The target is an S1 motif domain-containing protein.

Target sequence: MIYLLDPSGKKRWYFEVDEEGWAFRQILLDEGKESKISNQKKYDFFLSETELPLDDGTLLRITQEEFEEVWSRINKDQTERWVELKSKLPLGTKITGPIEVLYPQGVIVSIPVHDALAIADYDECAANYKNRNIHKGLNVTASITGYDEVNYWFVLGNPRVSDVQ

Starting minibinder sequence: MKKIKRVRSQLKDVSNEDQDELYDKIKELIEENPELDETGDEEGVTVELSSGATFEVAMRFKKNRVFVTDLDEDIIVMVIELE

A model of the two together, with the target as the first chain:
Amino acid sequence: MIYLLDPSGKKRWYFEVDEEGWAFRQILLDEGKESKISNQKKYDFFLSETELPLDDGTLLRITQEEFEEVWSRINKDQTERWVELKSKLPLGTKITGPIEVLYPQGVIVSIPVHDALAIADYDECAANYKNRNIHKGLNVTASITGYDEVNYWFVLGNPRVSDVQ
Amino acid sequence: MKKIKRVRSQLKDVSNEDQDELYDKIKELIEENPELDETGDEEGVTVELSSGATFEVAMRFKKNRVFVTDLDEDIIVMVIELE
Repeated sequence: MIYLLDPSGKKRWYFEVDEEGWAFRQILLDEGKESKISNQKKYDFFLSETELPLDDGTLLRITQEEFEEVWSRINKDQTERWVELKSKLPLGTKITGPIEVLYPQGVIVSIPVHDALAIADYDECAANYKNRNIHKGLNVTASITGYDEVNYWFVLGNPRVSDVQ
Repeated sequence: MKKIKRVRSQLKDVSNEDQDELYDKIKELIEENPELDETGDEEGVTVELSSGATFEVAMRFKKNRVFVTDLDEDIIVMVIELE
């Protein structure tokens, strides 16, 4: 992973990208305004859909440690809620919820009853859905098999996609 | 033509049925133009769905990805990854 900073003006943009420039995590520090972060539904799943420039000098290369410090600082107020959510949704819990967005990491699913987010594997979701065209608004039924402690997402296993609301 | 590996759709307030049909029609357009697997642009195309909904879209081919833009909203609504 490569870590980038756009320090232009009063806005500071932080990106975690792959070797091709595709964003996996994103932060906006906007002076005097609420910071935006890509792991939350609140900001409409705030993540760049196009590759970031790596070598044209418009973005600064930063360390992973520098990115993680900012990421952890912004997510600090969510830590207590994340602990509470894990106690309500232990491993093996069966959930059903809609697909919200597709990120490079996988299929982001909401769990509306608990106002929580989860991630499922794209290929597992797409395997049995027509033309592999999984998209926002479809339902996923799955079991919780783990936790993403970086994004505060539940990890889903054995996802099944359906068009039933 | 390269095979479709992944589709990422970001349409809002569009029924599941219309999203499925839109993808099928975009897939047909890509399959009909296999020379566009290279970097290039296709001008706007009107796609009419059986529901009566219409989309005016442009497609940009870059590396192994197709970026589908809704020309009325000026937003990317679909990213198709090829393999």

All structures and binding outcomes here are computed predictions, and none has been checked by experiment.

Candidate 1 makes the replacement Val7Ile in the binder's first strand and is predicted to gain affinity over the starting design. Val7 hydrogen-bonds through its backbone to target Tyr122, whereas Ile7 only grazes target Leu102, Tyr103 and Pro104. Binder Arg6 leaves target Tyr122, while binder Asp24 and Lys27 gain hydrogen bonds to target Asn133 and the Asn131 backbone, respectively. These bonds may matter as much as the larger hydrophobic side chain. Ile7 is carried forward.

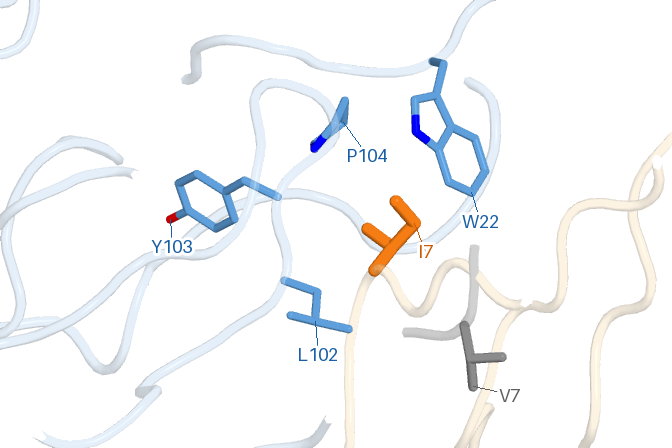
Val7Ile near target Trp22, Leu102, Tyr103 and Pro104, with the old binder laid onto the new pose, the old side chain gray, the new one orange and target residues blue. Each close-up shows one of several predicted models, with close polar atoms joined by dashes; the text goes by what most predictions agree on, which may be fewer bonds.

Candidate 2 combines Asn16Pro, Gln19His, Asp24Asn and Phe67Tyr. Its predicted binding outlook is strongly negative against the best design so far. On the binder's first helix, Asn16 contacts target His135, Leu138 and Asp163, Gln19 hydrogen-bonds to His135, and Asp24 to Asn131 and Asn133. Phe67, on the fourth strand, rests against target Trp22 and Thr50. The variant cannot be placed reliably on the target, and no single replacement can be blamed from this result.

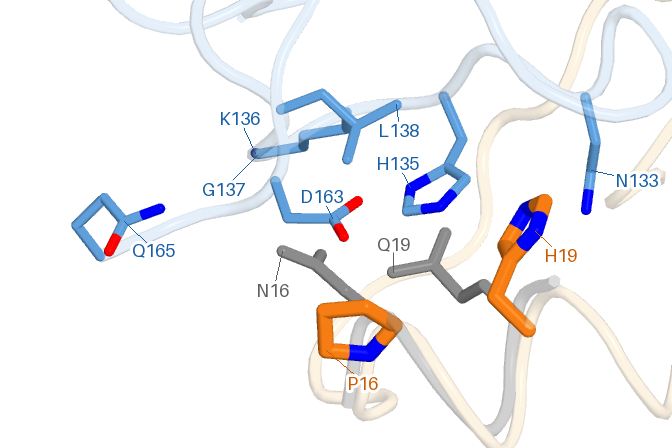
Asn16Pro and Gln19His near target Asn133, His135, Leu138 and Asp163.

Carrying Gln19His alone, candidate 3 is predicted to be severely impaired in binding relative to the best design so far. Gln19 both touches and hydrogen-bonds to target His135, and with histidine no dependable binding arrangement emerges. In this background, a rigid ring may be unable to stand in for the flexible amide.

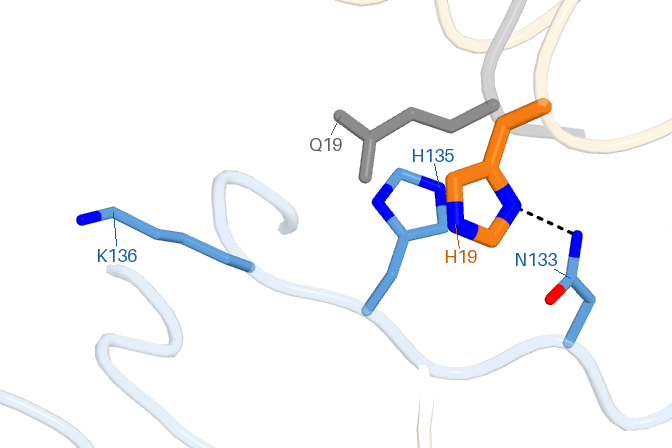
Gln19His beside target Asn133, His135 and Lys136.

Candidate 4, the Asn16Pro variant, is modelled as binding far less tightly than the best design so far. Its placement on the target is uncertain. Proline cannot reproduce the hydrogen bond from Asn16 to target Asp163, and it constrains the helix backbone; either could explain the loss.

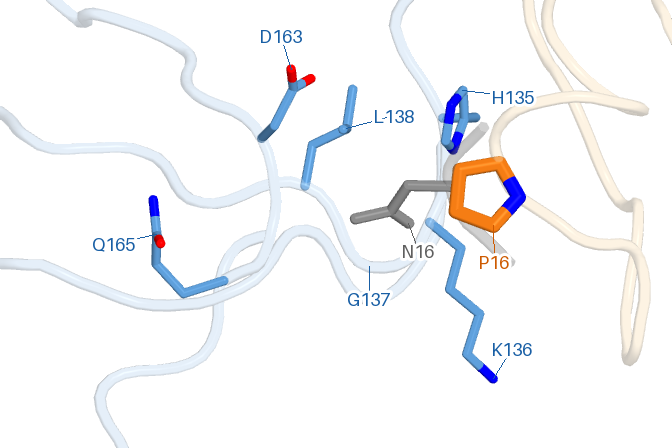
Asn16Pro beside target His135, Leu138 and Asp163.

Candidate 5, bearing Asp20Tyr, is expected to engage the target much less tightly than the best design so far does. Asp20, on the first helix, forms a salt bridge with target Lys130 and hydrogen bonds with Tyr129 and His135. Tyrosine removes a negative charge close to target Asp163, yet yields no trustworthy pose. Its bulk and the missing salt bridge probably outweigh any relief from repulsion.

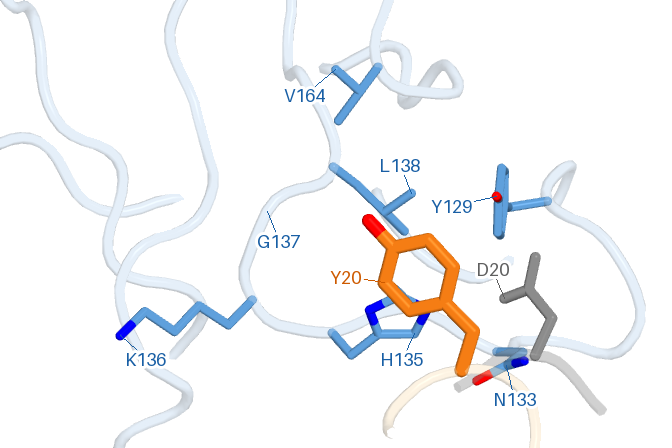
Asp20Tyr with target Tyr129, Asn133 and His135.

Candidate 6 combines Ile7Val, Asp24Asn, Asp37Tyr and Val45Leu. Versus the best design so far, it is predicted to be the weaker binder. Val7 recovers its backbone bond to target Tyr122, while Asn24 keeps the bond to target Asn131 but drops the one to Asn133. Binder Lys27 also loses its bond to the target. Positions 37, in a loop, and 45, on the second strand, make no lasting target contact before or after. Undoing Val7Ile plausibly contributes, though its effect is not isolated here.

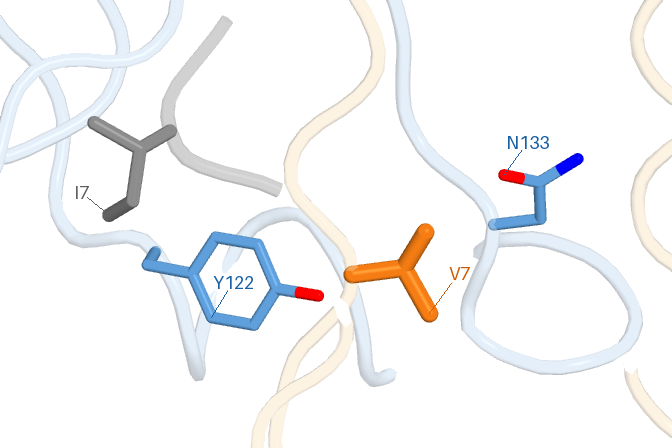
Ile7Val with target Tyr122 and Asn133, the old binder laid onto the new pose.

Candidate 7, with Lys5Leu, Arg6Glu, Asn16Phe and Arg65Tyr, is predicted to lose a great deal of affinity compared with the best design so far. Beforehand, Lys5 lies against target Tyr122, Arg6 contacts target Leu102, Ile134 and His135, and Asn16 bonds to target Asp163. Arg65, on the fourth strand, pairs with target Glu20 and leans on Trp22. No reliable complex results. Removing three positive charges, one of them reversed, may contribute, but the effects cannot be separated.

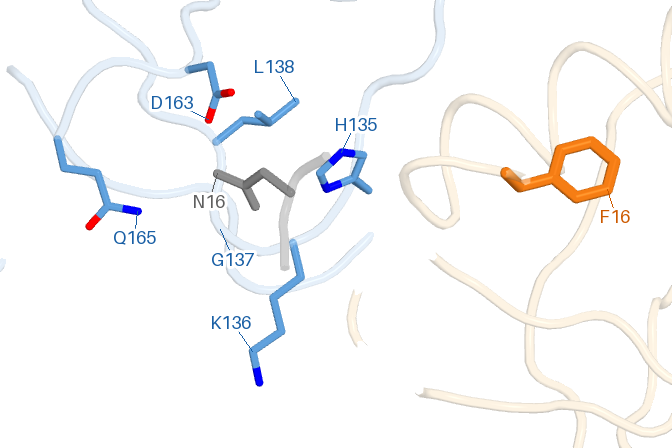
Asn16Phe near target His135, Leu138 and Asp163, the variant laid onto the earlier design's pose.

Candidate 8 introduces Ile76Lys on the fifth strand. Its predicted binding outlook is strongly positive against the best design so far. Ile76 only brushes target Thr50, and Lys76 lightly touches Glu49 and Thr50. A positive charge may suit this acidic loop, although no salt bridge appears there. Elsewhere, binder Arg6 gains a salt bridge to target Asp18 and contact with Trp22, and binder Ile4 meets target Tyr122, while the first helix sheds some contacts. Lys76 is carried forward.

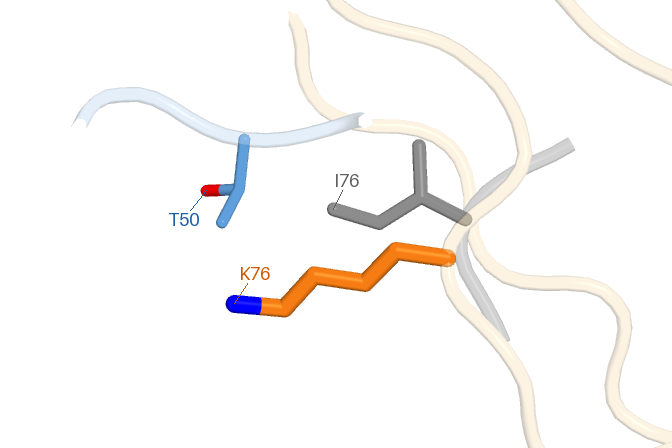
Ile76Lys beside target Thr50.

Carrying Arg8His in the first strand, candidate 9 is predicted to be impaired in binding relative to the best design so far. Both side chains lie against target Trp22, Leu47, Glu49, Tyr103 and Pro104. Arginine, however, hydrogen-bonds to the target backbone at Leu47, Ser48 and Leu102, and the shorter histidine reaches only Ser48. Binder Arg65 also loses its salt bridge to target Glu20. These polar losses probably account for the decline in this pose.

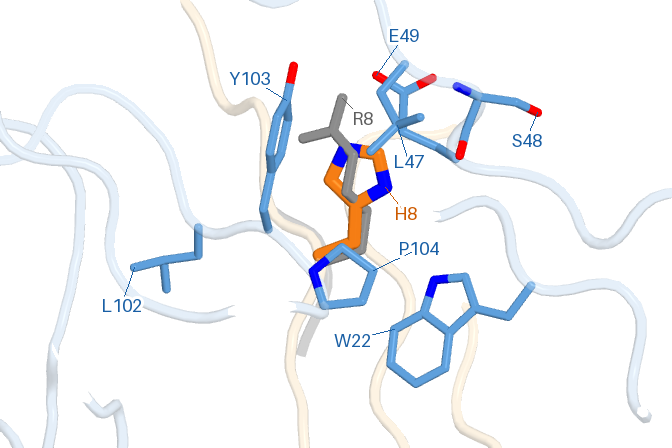
Arg8His among target Trp22, Leu47, Ser48, Glu49 and Leu102 to Pro104.

Candidate 10, the Gln19His variant of the binder that now has Lys76, is modelled as binding about as tightly as the best design so far. His19 keeps contact with target His135 but lacks glutamine's bond to the Lys136 backbone. The pose shifts, moving binder Arg6 from target Asp18 and Trp22 to Tyr103, Pro104 and Tyr122. The contrast with candidate 3 suggests that Lys76 makes this replacement tolerable. It is not adopted here.

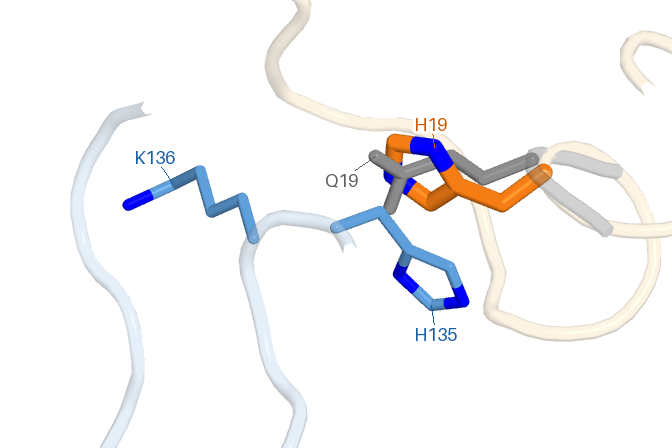
Gln19His beside target His135 and Lys136.

Candidate 11, bearing Arg8His, Gln19His, Asp24Asn and Phe55Tyr, is expected to engage the target more tightly than the best design so far does. Of arginine's broad network, His8 retains only target Pro104. His19 touches target His135 and bonds through its own backbone to Asn133. Asn24 gives up aspartate's bond to target Asn133 and just skims Asn131, while position 55, on the third strand, stays off the interface.

The binder also shifts, so that its Arg6 bonds to the target Pro104 backbone and its Ile7 backbone bonds to target Tyr122. This new seating may explain the gain. Neither histidine helps alone, and no single replacement can take the credit. All four are carried forward.

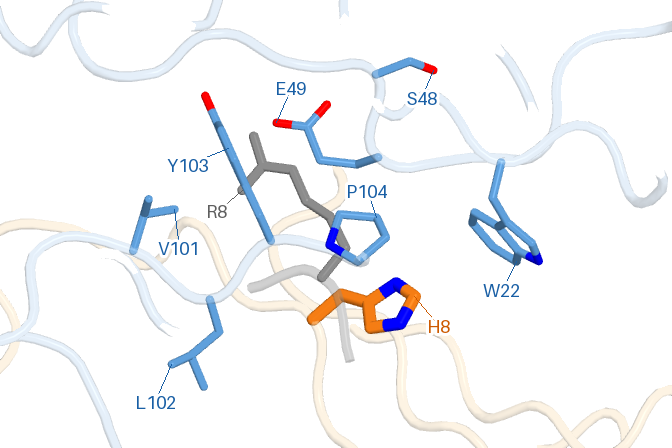
Arg8His with target Trp22, Ser48, Glu49 and Val101 to Pro104.

Candidate 12 combines Ile7Met, Leu11Arg, Arg65Met and Lys76Leu. Versus the best design so far, it is predicted to be much the weaker binder. Loop residue Leu11 hardly reaches target Lys136, whereas Arg11 forms salt bridges with target Asp44 and Glu49. Leu76 trades lysine's light contacts for a backbone bond to target Glu49. But the binder moves: Met7 leaves target Leu102 and Tyr122 for Glu49, Met65 leaves target Glu20 and Trp22 for Thr58, and binder Ser9 loses its backbone pairing with target Leu102. The new salt bridges apparently cannot repay these losses.

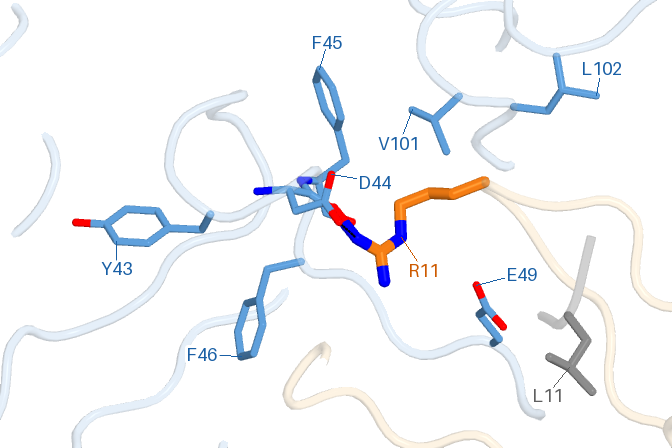
Leu11Arg near target Asp44, Phe45, Glu49 and Val101, the old binder laid onto the new pose.

Candidate 13, with Lys25Ala in the first helix, is predicted to lose much of the affinity of the best design so far. Neither residue makes a persistent contact with the target, so the contacts do not explain the drop.

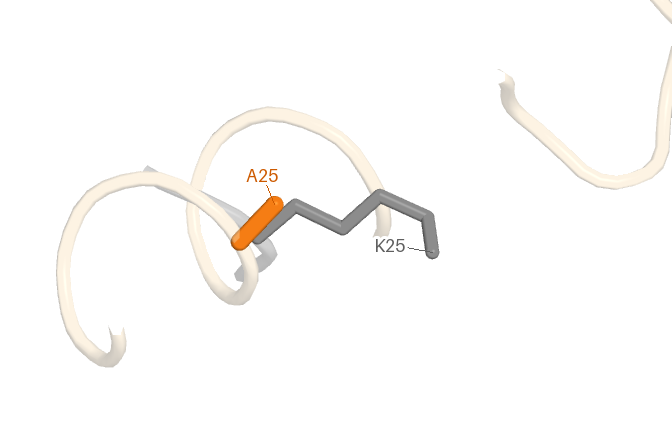
Lys25Ala, with no target residue close enough to draw.

Candidate 14 introduces Glu48Thr on the second strand. Its predicted binding outlook is about neutral against the best design so far. Neither side chain steadily touches the target, which fits the result. The binder keeps Glu48.

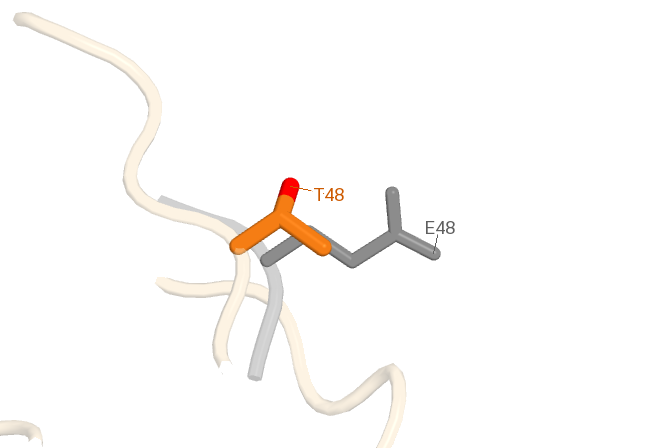
Glu48Thr, with no target residue near enough to show.

Carrying Arg6Tyr, candidate 15 is predicted to be severely impaired in binding relative to the best design so far. Arg6 hydrogen-bonds to the target Pro104 backbone and lies against Tyr122, and with tyrosine no convincing pose is found. An aromatic ring probably cannot match arginine's reach, charge and hydrogen-bond donors.

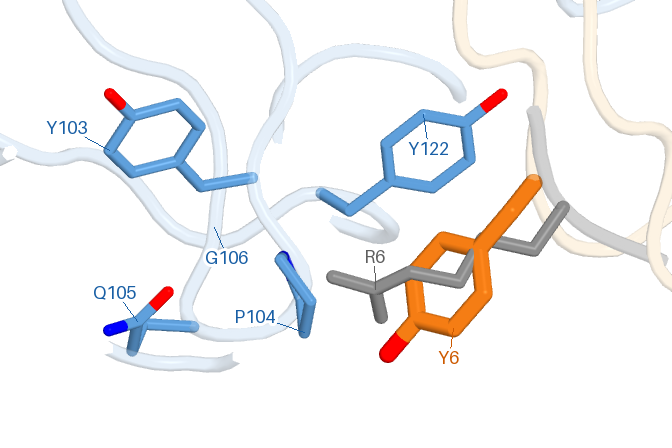
Arg6Tyr near target Tyr103, Pro104, Gln105, Gly106 and Tyr122.

The overall best is candidate 11, which carries Val7Ile, Arg8His, Gln19His, Asp24Asn, Phe55Tyr and Ile76Lys. It is predicted to bind far better than the starting design, and its interface is modelled with confidence.

Final sequence: MKKIKRIHSQLKDVSNEDHDELYNKIKELIEENPELDETGDEEGVTVELSSGATYEVAMRFKKNRVFVTDLDEDIKVMVIELE

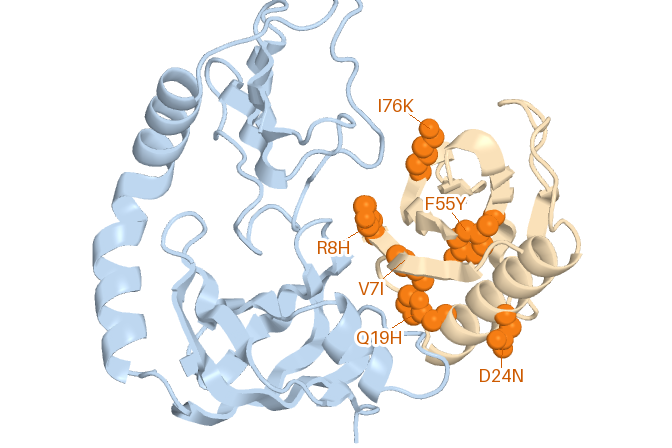
The final complex, with the target pale blue, the binder pale orange and side chains that differ from the start as orange spheres.

The predictions favor a binder whose first strand lies along target Leu102, Pro104 and Tyr122. That means a long hydrogen-bond donor at Arg6, a branched hydrophobic side chain at Ile7 and backbone pairing at Ser9, with binder Gln10 reaching on to target Leu47. They also favor positive charge facing the target's acidic loops: binder Lys12 at Asp44, Arg65 at Glu20 and Lys76 near Glu49, the last giving the largest gain from a single replacement. Hydrophobic Phe67 and Val79 of the binder cover target Trp22.

On the first helix, the predictions favor polar Asn16 and Asp20, with Tyr23, against the target loop from Asn131 to His135. Histidine at binder positions 8 and 19 suits only some backgrounds. They disfavor proline at 16, tyrosine at 6 or 20, alanine at 25 despite its lack of target contact, and combinations that gain salt bridges while pulling the first strand out of place.